The starting design is an 87-residue minibinder that rests two helices against its target, the bacterial HEPN domain-containing protein pEK499-p136.

Target: MGENYLITDGFVEAVSSFETLSDSLKQIPFDPYRWKWAILAMHSGLQGMMILALQGLHGLHVLKKEDAKRWLDAHENGGPYPTDLQLDGFLSLYKKIKGELMIMYVDSKKFTPKGTEGDSIKFLNRLRNEYVHFTPRVWAFELVGLPDIFMDCQNIAEFLAWQSGNVFWRESSLKKRIKNAFSLSRSSLLKLREKYENG

Starting design: SKKEDKEYYFRLAKSELEFQLKIIQADGKVSKEERELAFEKAVRIVKKLKKDPELKESFYKLLKKYQKKAGKEGKKLIDELLKIVEN

Modelled complex:
């Protein structure tokens, strides 16, 4: 592989996103503007984990249903495959990980929210959208409770990674890296929660 | 509707199994590790879904189709999947 190319896939992108998250969270006590990058990294990493858990081998589960049906029609009829397939949106992927697409394998599991995870992932998505749109206005969001929102989102990611039975970790180095990133992020989030609750 | 959702799920499951079988049948074109992973996934799909009689029959037909195409090692693996469907 030449030095002029970056070779990437869904596993390394998800791992890299969670490593960026842990790095960003560690810097927040010194620079609160690192919250932006933590939000973007969590959103990207969680989206990646949902895709990895849903995608099977050929990715139909991560597409809009109409596009997956068009592909199936072409496949079954021997016709040309569509070339304009659309990935489902972030919250649509979240809906899917709670549903039957997650239990197509023996011993696989769908995500069952416990308390606040559904609200937290929707709030994360809203914050990510505010940053990505770069609205030219003064705006603010409250930091109290944000560490709990992030811990909920990480609980979803860890369920997908370890418990769902739908993510097949083939490279032990990537598995070790993301496990370490999860641990570091949780440590940082607990410290931030204590800081904000005591301040 | 629930009938439409079940039919959609059925089409997805059949397509997923077929994808694994294409890998399993391809003696010499894929690595041993790729074939073993595809077999693991196929086993998990078949074990989960064979309890539905319509899916069981479709799986049986699909397995036979790909067994005819497969090389020696692929035929052995597909024979194991057939045993799982039948039991």
């Amino acid at each position: 592989m030449g030095e002029n190319y970056l070779i990437t896939d869904g596993f390394v992108e998800a791992v890299s996103s969670f490593e960026t998250l842990s790095d960003s969270l560690k810097q927040i006590p010194f620079d609160p503007y690192r919250w932006k990058w933590a939000i973007l990294a969590m959103h990207s990493g969680l989206q990646g984990m949902m895709i990895l858990a849903l995608q099977g081998l050929h990715g139909l589960h991560v597409l809009k249903k109409e596009d997956a049906k068009r592909w199936l029609d072409a496949h079954e009829n021997g016709g040309p495959y569509p070339t304009d397939l659309q990935l489902d949106g972030f919250l649509s992927l979240y809906k899917k990980i709670k549903g039957e697409l997650m239990i197509m394998y023996v011993d696989s599991k769908k995500f069952t929210p416990k308390g606040t995870e559904g609200d937290s992932i929707k709030f994360l998505n809203r914050l990510r959208n505010e940053y990505v749109h770069f609205t030219p206005r003064v705006w603010a969001f409250e930091l109290v409770g944000l560490p709990d929102i992030f811990m909920d989102c990480q609980n979803i990611a860890e369920f997908l990674a370890w418990q769902s039975g739908n993510v097949f970790w083939r490279e032990s180095s990537l598995k070790k890296r993301i496990k370490n990133a999860f641990s570091l992020s949780r440590s940082s989030l607990l410290k931030l929660r204590e800081k904000y609750e005591n301040g | 509707s629930k009938k439409e959702d079940k039919e959609y799920y059925f089409r997805l499951a059949k397509s997923e199994l077929e994808f694994q079988l294409k890998i399993i049948q391809a003696d010499g074109k894929v690595s041993k590790e790729e074939r073993e992973l595809a077999f693991e996934k196929a086993v998990r799909i078949v074990k989960k879904l064979k309890k539905d009689p319509e899916l069981k029959e479709s799986f049986y037909k699909l397995l036979k189709k790909y067994q005819k195409k497969a090389g020696k090692e692929g035929k052995k693996l597909i024979d194991e999947l057939l045993k799982i469907v039948e039991n």

Binder helix 1 runs along the target's G56–H58 loop and the helical stretch from L60 to E76. Helix 2 lies against the target's I103–V106 loop and reaches F168 and R170. All structures and binding effects here are computed, and none has been measured. Each mutant is compared with the parent, the best design so far, and every replacement is in the binder.

## Mutant 1: Y9Q

Y9, in helix 1, packs against target E100 and M104. Is Y9Q bad news for predicted binding?

Prediction: No, neither good nor bad. Glutamine only grazes target E100 and L101, so the aromatic packing seems dispensable. The parent stays.

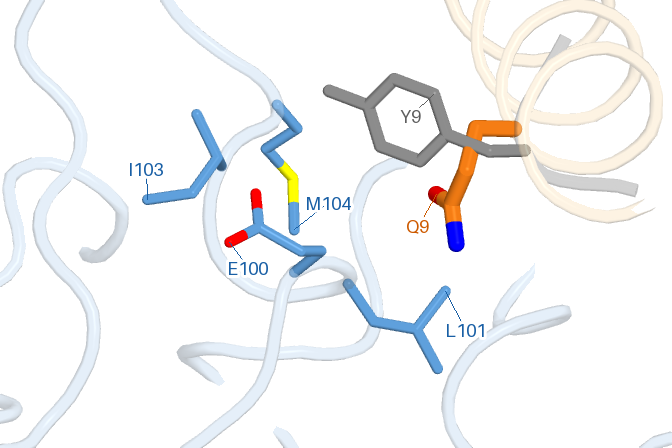
Y9Q near target E100 and M104, with the old side chain gray, the new one orange and target residues blue. Dashes in these pictures mark polar contacts in a single prediction; the description keeps to bonds found in a majority of the models.

## Mutant 2: R11Y

R11, in helix 1, lies against target L72 and forms salt bridges with D73 and E76. Is predicted binding tighter or looser after R11Y?

Prediction: Much looser. The mutant has no reliable docked position and is dropped. A neutral, rigid ring is probably a poor substitute for a flexible, positive side chain beside two acidic residues.

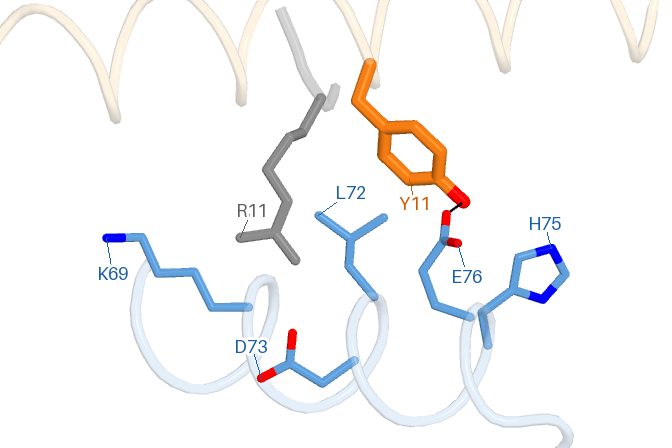
R11Y beside target L72, D73 and E76.

## Mutant 3: E33K

E33, in helix 2, just brushes target R170. Does E33K leave predicted binding unchanged?

Prediction: Yes, essentially unchanged. Lysine is equally peripheral, which may be why reversing the charge matters so little. The parent stays.

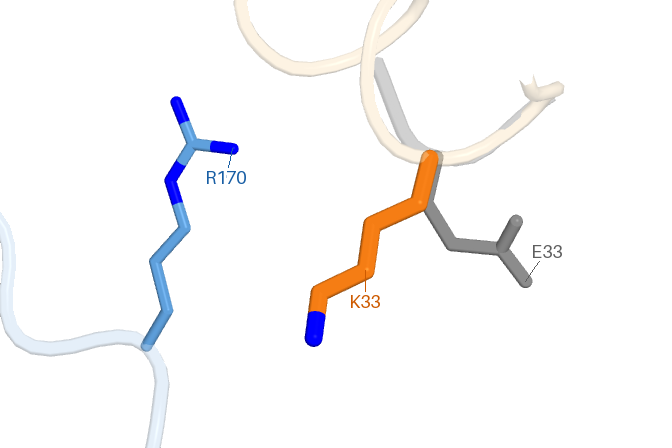
E33K near target R170.

## Mutant 4: E18A

E18, in helix 1, hydrogen-bonds to target H75. What is the predicted verdict on E18A: tighter, looser or the same binding?

Prediction: About the same, so E18 remains. Alanine makes no lasting contact with the target. The lost hydrogen bond may be worth little because water can satisfy both partners.

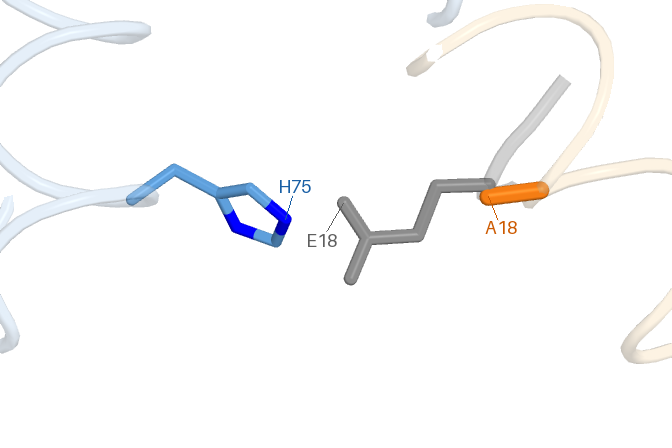
E18A near target H75.

## Mutant 5: L12A

L12, in helix 1, packs against target L60 and H61. What is L12A expected to do to the interaction?

Prediction: Nothing notable; the interaction holds. Alanine hardly reaches target L60, H61 and L72, but binder Y8 now packs against and hydrogen-bonds to H61, perhaps compensating. The parent keeps L12.

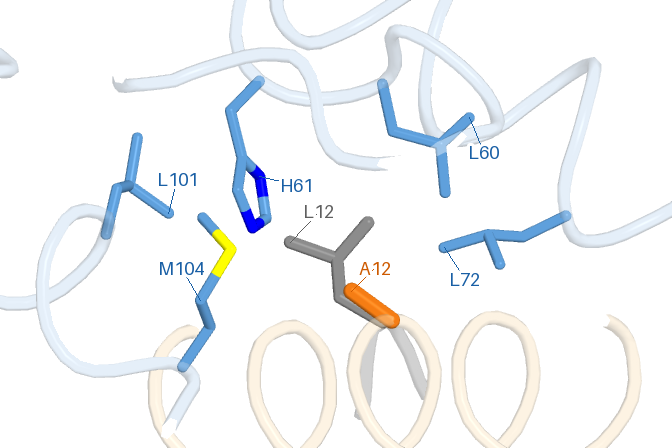
L12A among target L60, H61 and L72.

## Mutant 6: L49I

L49, in helix 2, makes only glancing contact with target M104. Would L49I count as affinity-maturing in the model?

Prediction: No, affinity stays about flat. Isoleucine has no persistent target contact, and there was little to lose. The parent stays.

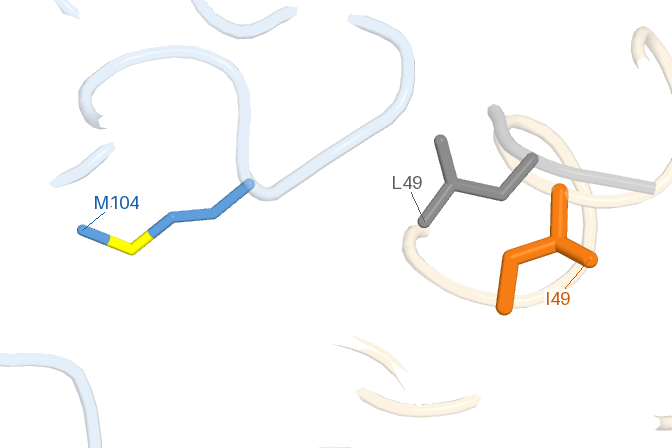
L49I near target M104.

## Mutant 7: K47E

K47, in helix 2, rests on target V106. Is K47E bad news for predicted binding?

Prediction: No, it is good news, and this mutant becomes the parent. Glutamate still rests on V106. Binder R44 gains a salt bridge with target D107, and binder K48 a hydrogen bond to the backbone of target I103. Both also appear in mutants with no benefit, so the contacts do not explain the gain.

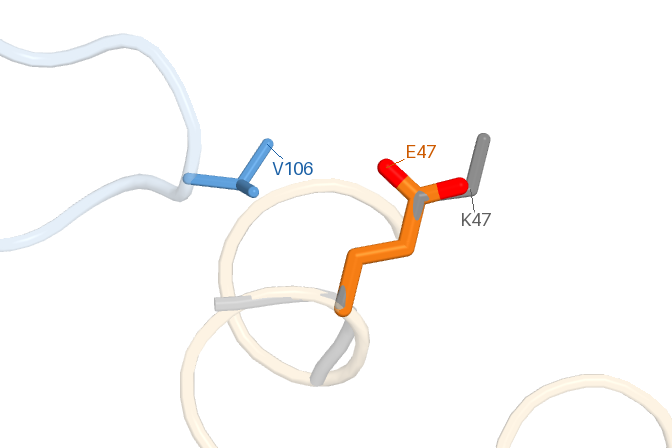
K47E beside target V106.

## Mutant 8: F19A

F19, in helix 1, packs against target L57 and H58. Should we expect tighter or looser binding after F19A?

Prediction: Much tighter, and F19A is carried forward. Alanine still touches both residues, although binder S15 loses its hydrogen bond to H58. The ring may have crowded this loop, where a methyl group is enough to make contact.

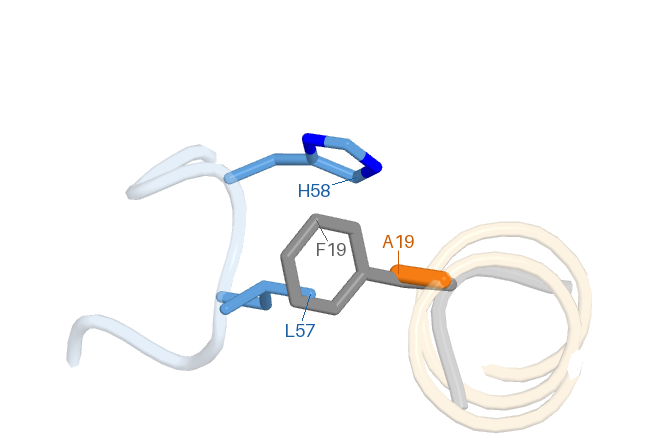
F19A against target L57 and H58.

## Mutant 9: K41M

In the current parent, K41 of helix 2 lies against target Y105 and F168. Does K41M leave predicted binding unchanged?

Prediction: No, binding goes up, and this is the new parent. Methionine packs against Y105, while binder L12 and E16 gain backbone-involving hydrogen bonds with target H58. A flexible, uncharged side chain probably suits these aromatic surroundings, since it avoids the cost of partly burying lysine's charge.

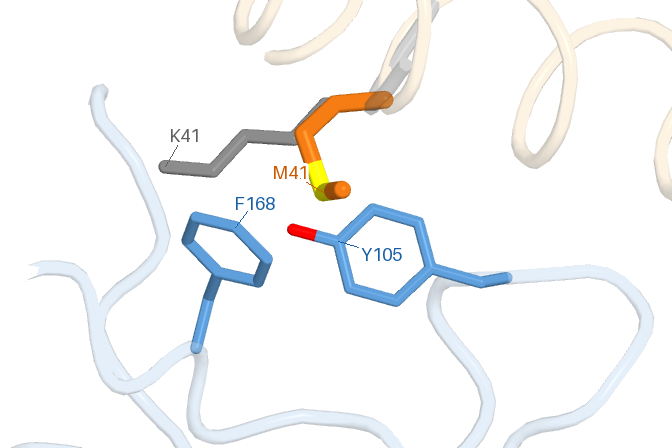
K41M near target Y105 and F168.

## Mutant 10: E16Q and R44Y

E16, in helix 1, packs along target G56–H58 and hydrogen-bonds to the L57 and H58 backbone and the H58 side chain. R44, in helix 2, lies on target Y105, pairs backbone to backbone with V106, forms a salt bridge with D107 and hydrogen-bonds to the G165 backbone. Are E16Q and R44Y together predicted to give tighter, looser or the same binding?

Prediction: Far looser. No dependable binding pose emerges, and the pair is discarded. Each replacement removes a charge from a polar network, but this mutant cannot separate their effects.

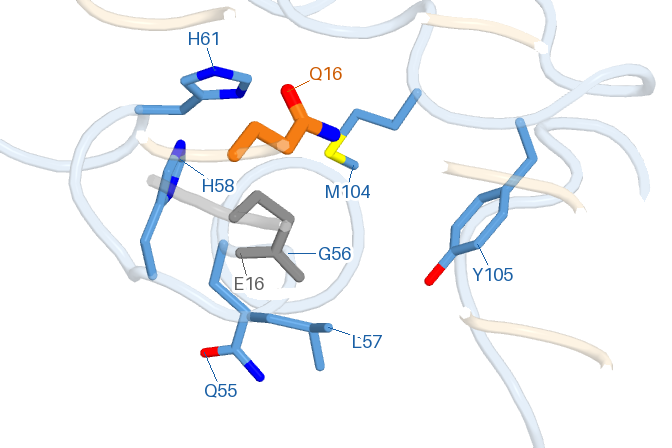
E16Q beside target G56, L57 and H58.

## Mutant 11: S15E

S15, in helix 1, sits at the fringe of target H58, L60, W71 and L72. What does S15E do to the modelled interaction?

Prediction: Nothing notable. Glutamate packs against target H58, W71 and H75 and hydrogen-bonds to H75, while binder E16 loses its packing on H58. The gains may be offset by that loss or by stripping water from the new charge. The parent stays.

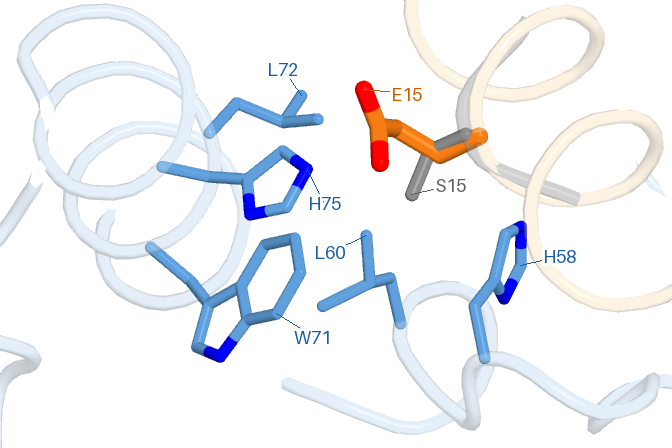
S15E among target H58, W71 and H75.

## Mutant 12: E33M

E33 of helix 2 still only skims target R170. Would E33M be expected to mature affinity?

Prediction: No, affinity stays about flat, and E33 remains. Methionine also skims R170, and added contact between binder M41 and target F168 brings no clear benefit. With acidic, basic and nonpolar residues faring alike, position 33 seems to contribute little.

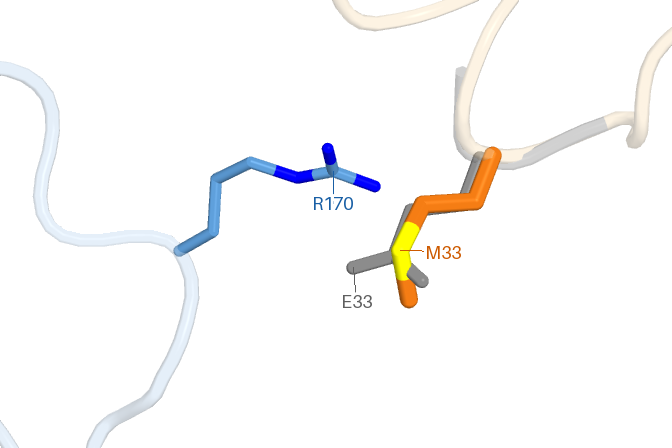
E33M near target R170.

## Mutant 13: E16V

E16 of helix 1 hydrogen-bonds into the target's G56–H58 loop. Is E16V bad news for predicted binding?

Prediction: Yes, very bad news. The model cannot place the binder with confidence, and the mutant is dropped. Valine's short, nonpolar side chain cannot accept hydrogen bonds from the loop's backbone, which likely removes an anchor. E16 could therefore account for mutant 10 too, though R44Y is not tested alone.

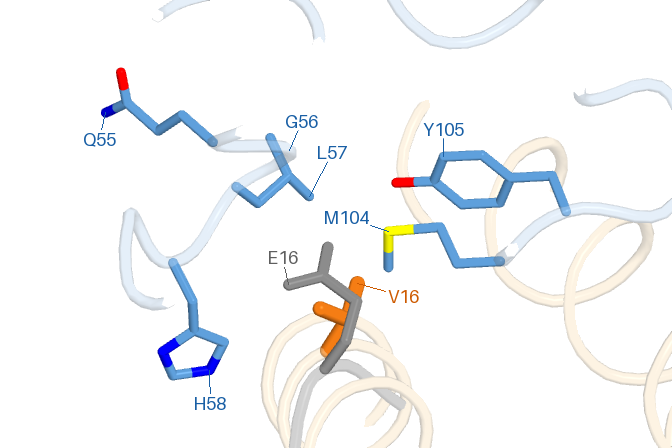
E16V beside target G56, L57 and H58.

## Mutant 14: S15A and I45S

S15, in helix 1, lightly touches target H58, L60, W71 and L72, and I45, in helix 2, packs against target Y105. Is predicted binding tighter or looser with S15A and I45S?

Prediction: Tighter, and both enter the parent. A15 keeps the same light contacts, and S45 only grazes target M104 and Y105. Binder E40 and M41 now pack against target F168, and M41 also reaches L57. Less bulk at 45 may let helix 2 settle closer, and alanine may steady helix 1, but neither can be credited alone.

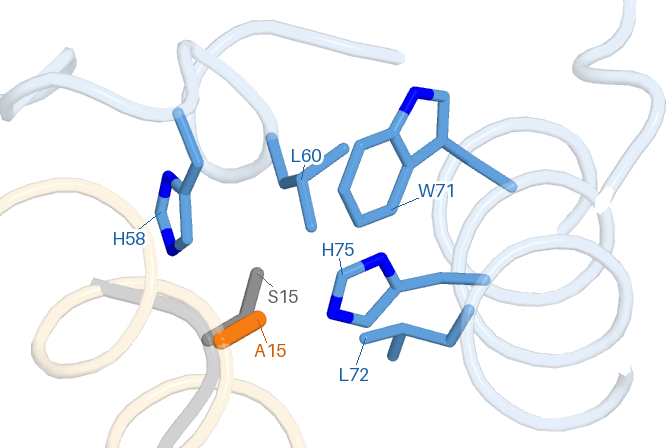
S15A among target H58, L60, W71 and L72.

## Mutant 15: Y8F

Y8, in helix 1, lies along target K65, K69 and L72. Does Y8F leave predicted binding unchanged?

Prediction: Yes, about unchanged. Phenylalanine keeps those contacts and adds target A68, suggesting that the hydroxyl is not needed for this packing. The parent keeps Y8.

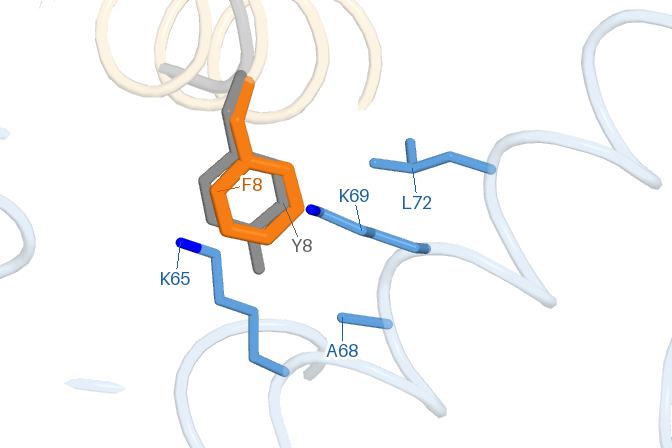
Y8F along target K65, A68, K69 and L72.

## Mutant 16: K48N

K48, in helix 2, packs against target I103, Y105 and V106 and hydrogen-bonds to the I103 backbone. What is the predicted verdict on K48N: tighter, looser or the same?

Prediction: About the same, so K48 remains. Asparagine gives up packing on I103 but preserves the hydrogen bond and the other contacts. A neutral donor apparently serves as well as a charged one.

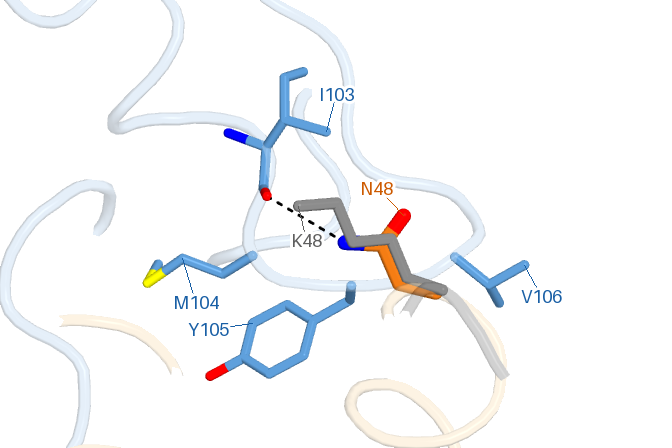
K48N beside target I103, Y105 and V106.

## Mutant 17: R11K

R11 of helix 1 still rests on target L72 and pairs with D73 and E76. What is R11K expected to do to the interaction?

Prediction: The interaction holds, and the parent stays. Lysine keeps the L72 contact and the E76 salt bridge, losing only the bridge to D73. Set beside R11Y, this suggests that a long, positive side chain matters more than arginine itself.

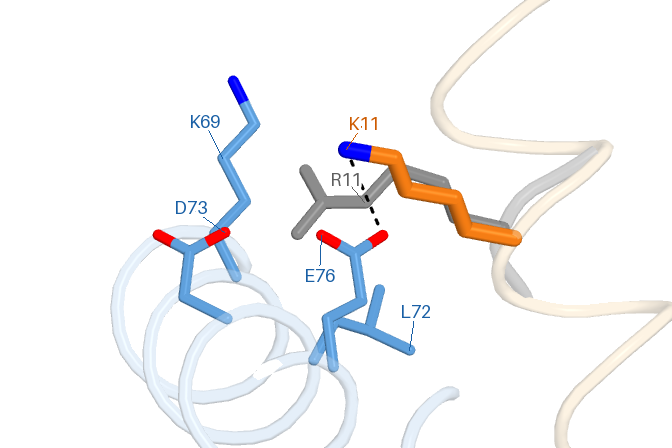
R11K beside target L72, D73 and E76.

## The final design

The best design is mutant 14, carrying S15A, F19A, K41M, I45S and K47E. Its interface is modelled with confidence, and it is predicted to bind far better than the starting design.

Final design: SKKEDKEYYFRLAKAELEAQLKIIQADGKVSKEERELAFEMAVRSVEKLKKDPELKESFYKLLKKYQKKAGKEGKKLIDELLKIVEN

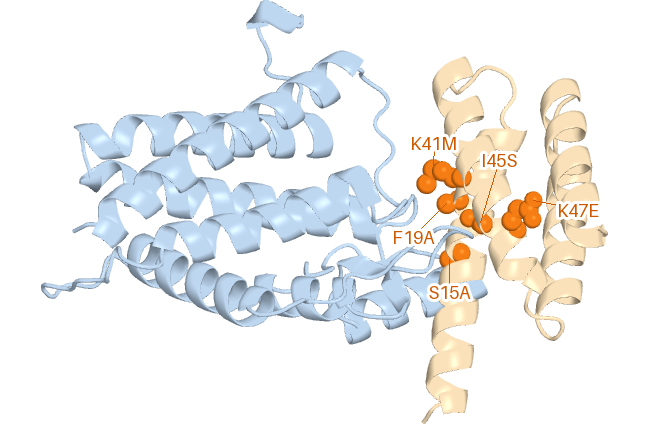
The final complex, with the target pale blue, the binder pale orange and side chains that differ from the start shown as orange spheres.

## What this target wants

The predictions favor two anchors on binder helix 1: glutamate at 16, hydrogen-bonding to the backbone of target L57 and H58, and a positive side chain at 11, facing target D73 and E76. Avoid valine at 16 and tyrosine at 11. At 19, against target L57, they strongly favor alanine over a bulky ring.

On helix 2, they favor nonpolar methionine at 41, among target L57, Y105 and F168, and glutamate at 47, with lysine faring worse at both. Small residues at 15 and 45 are favored as a pair. R44 is worth keeping for its contacts with target Y105–D107 and G165, although its own contribution is not isolated, and the E16Q and R44Y combination is one to avoid.

Binder positions 8, 9, 12, 18, 33, 48 and 49 each tolerate the replacements tried, so a contact there need not mean a large contribution to predicted binding.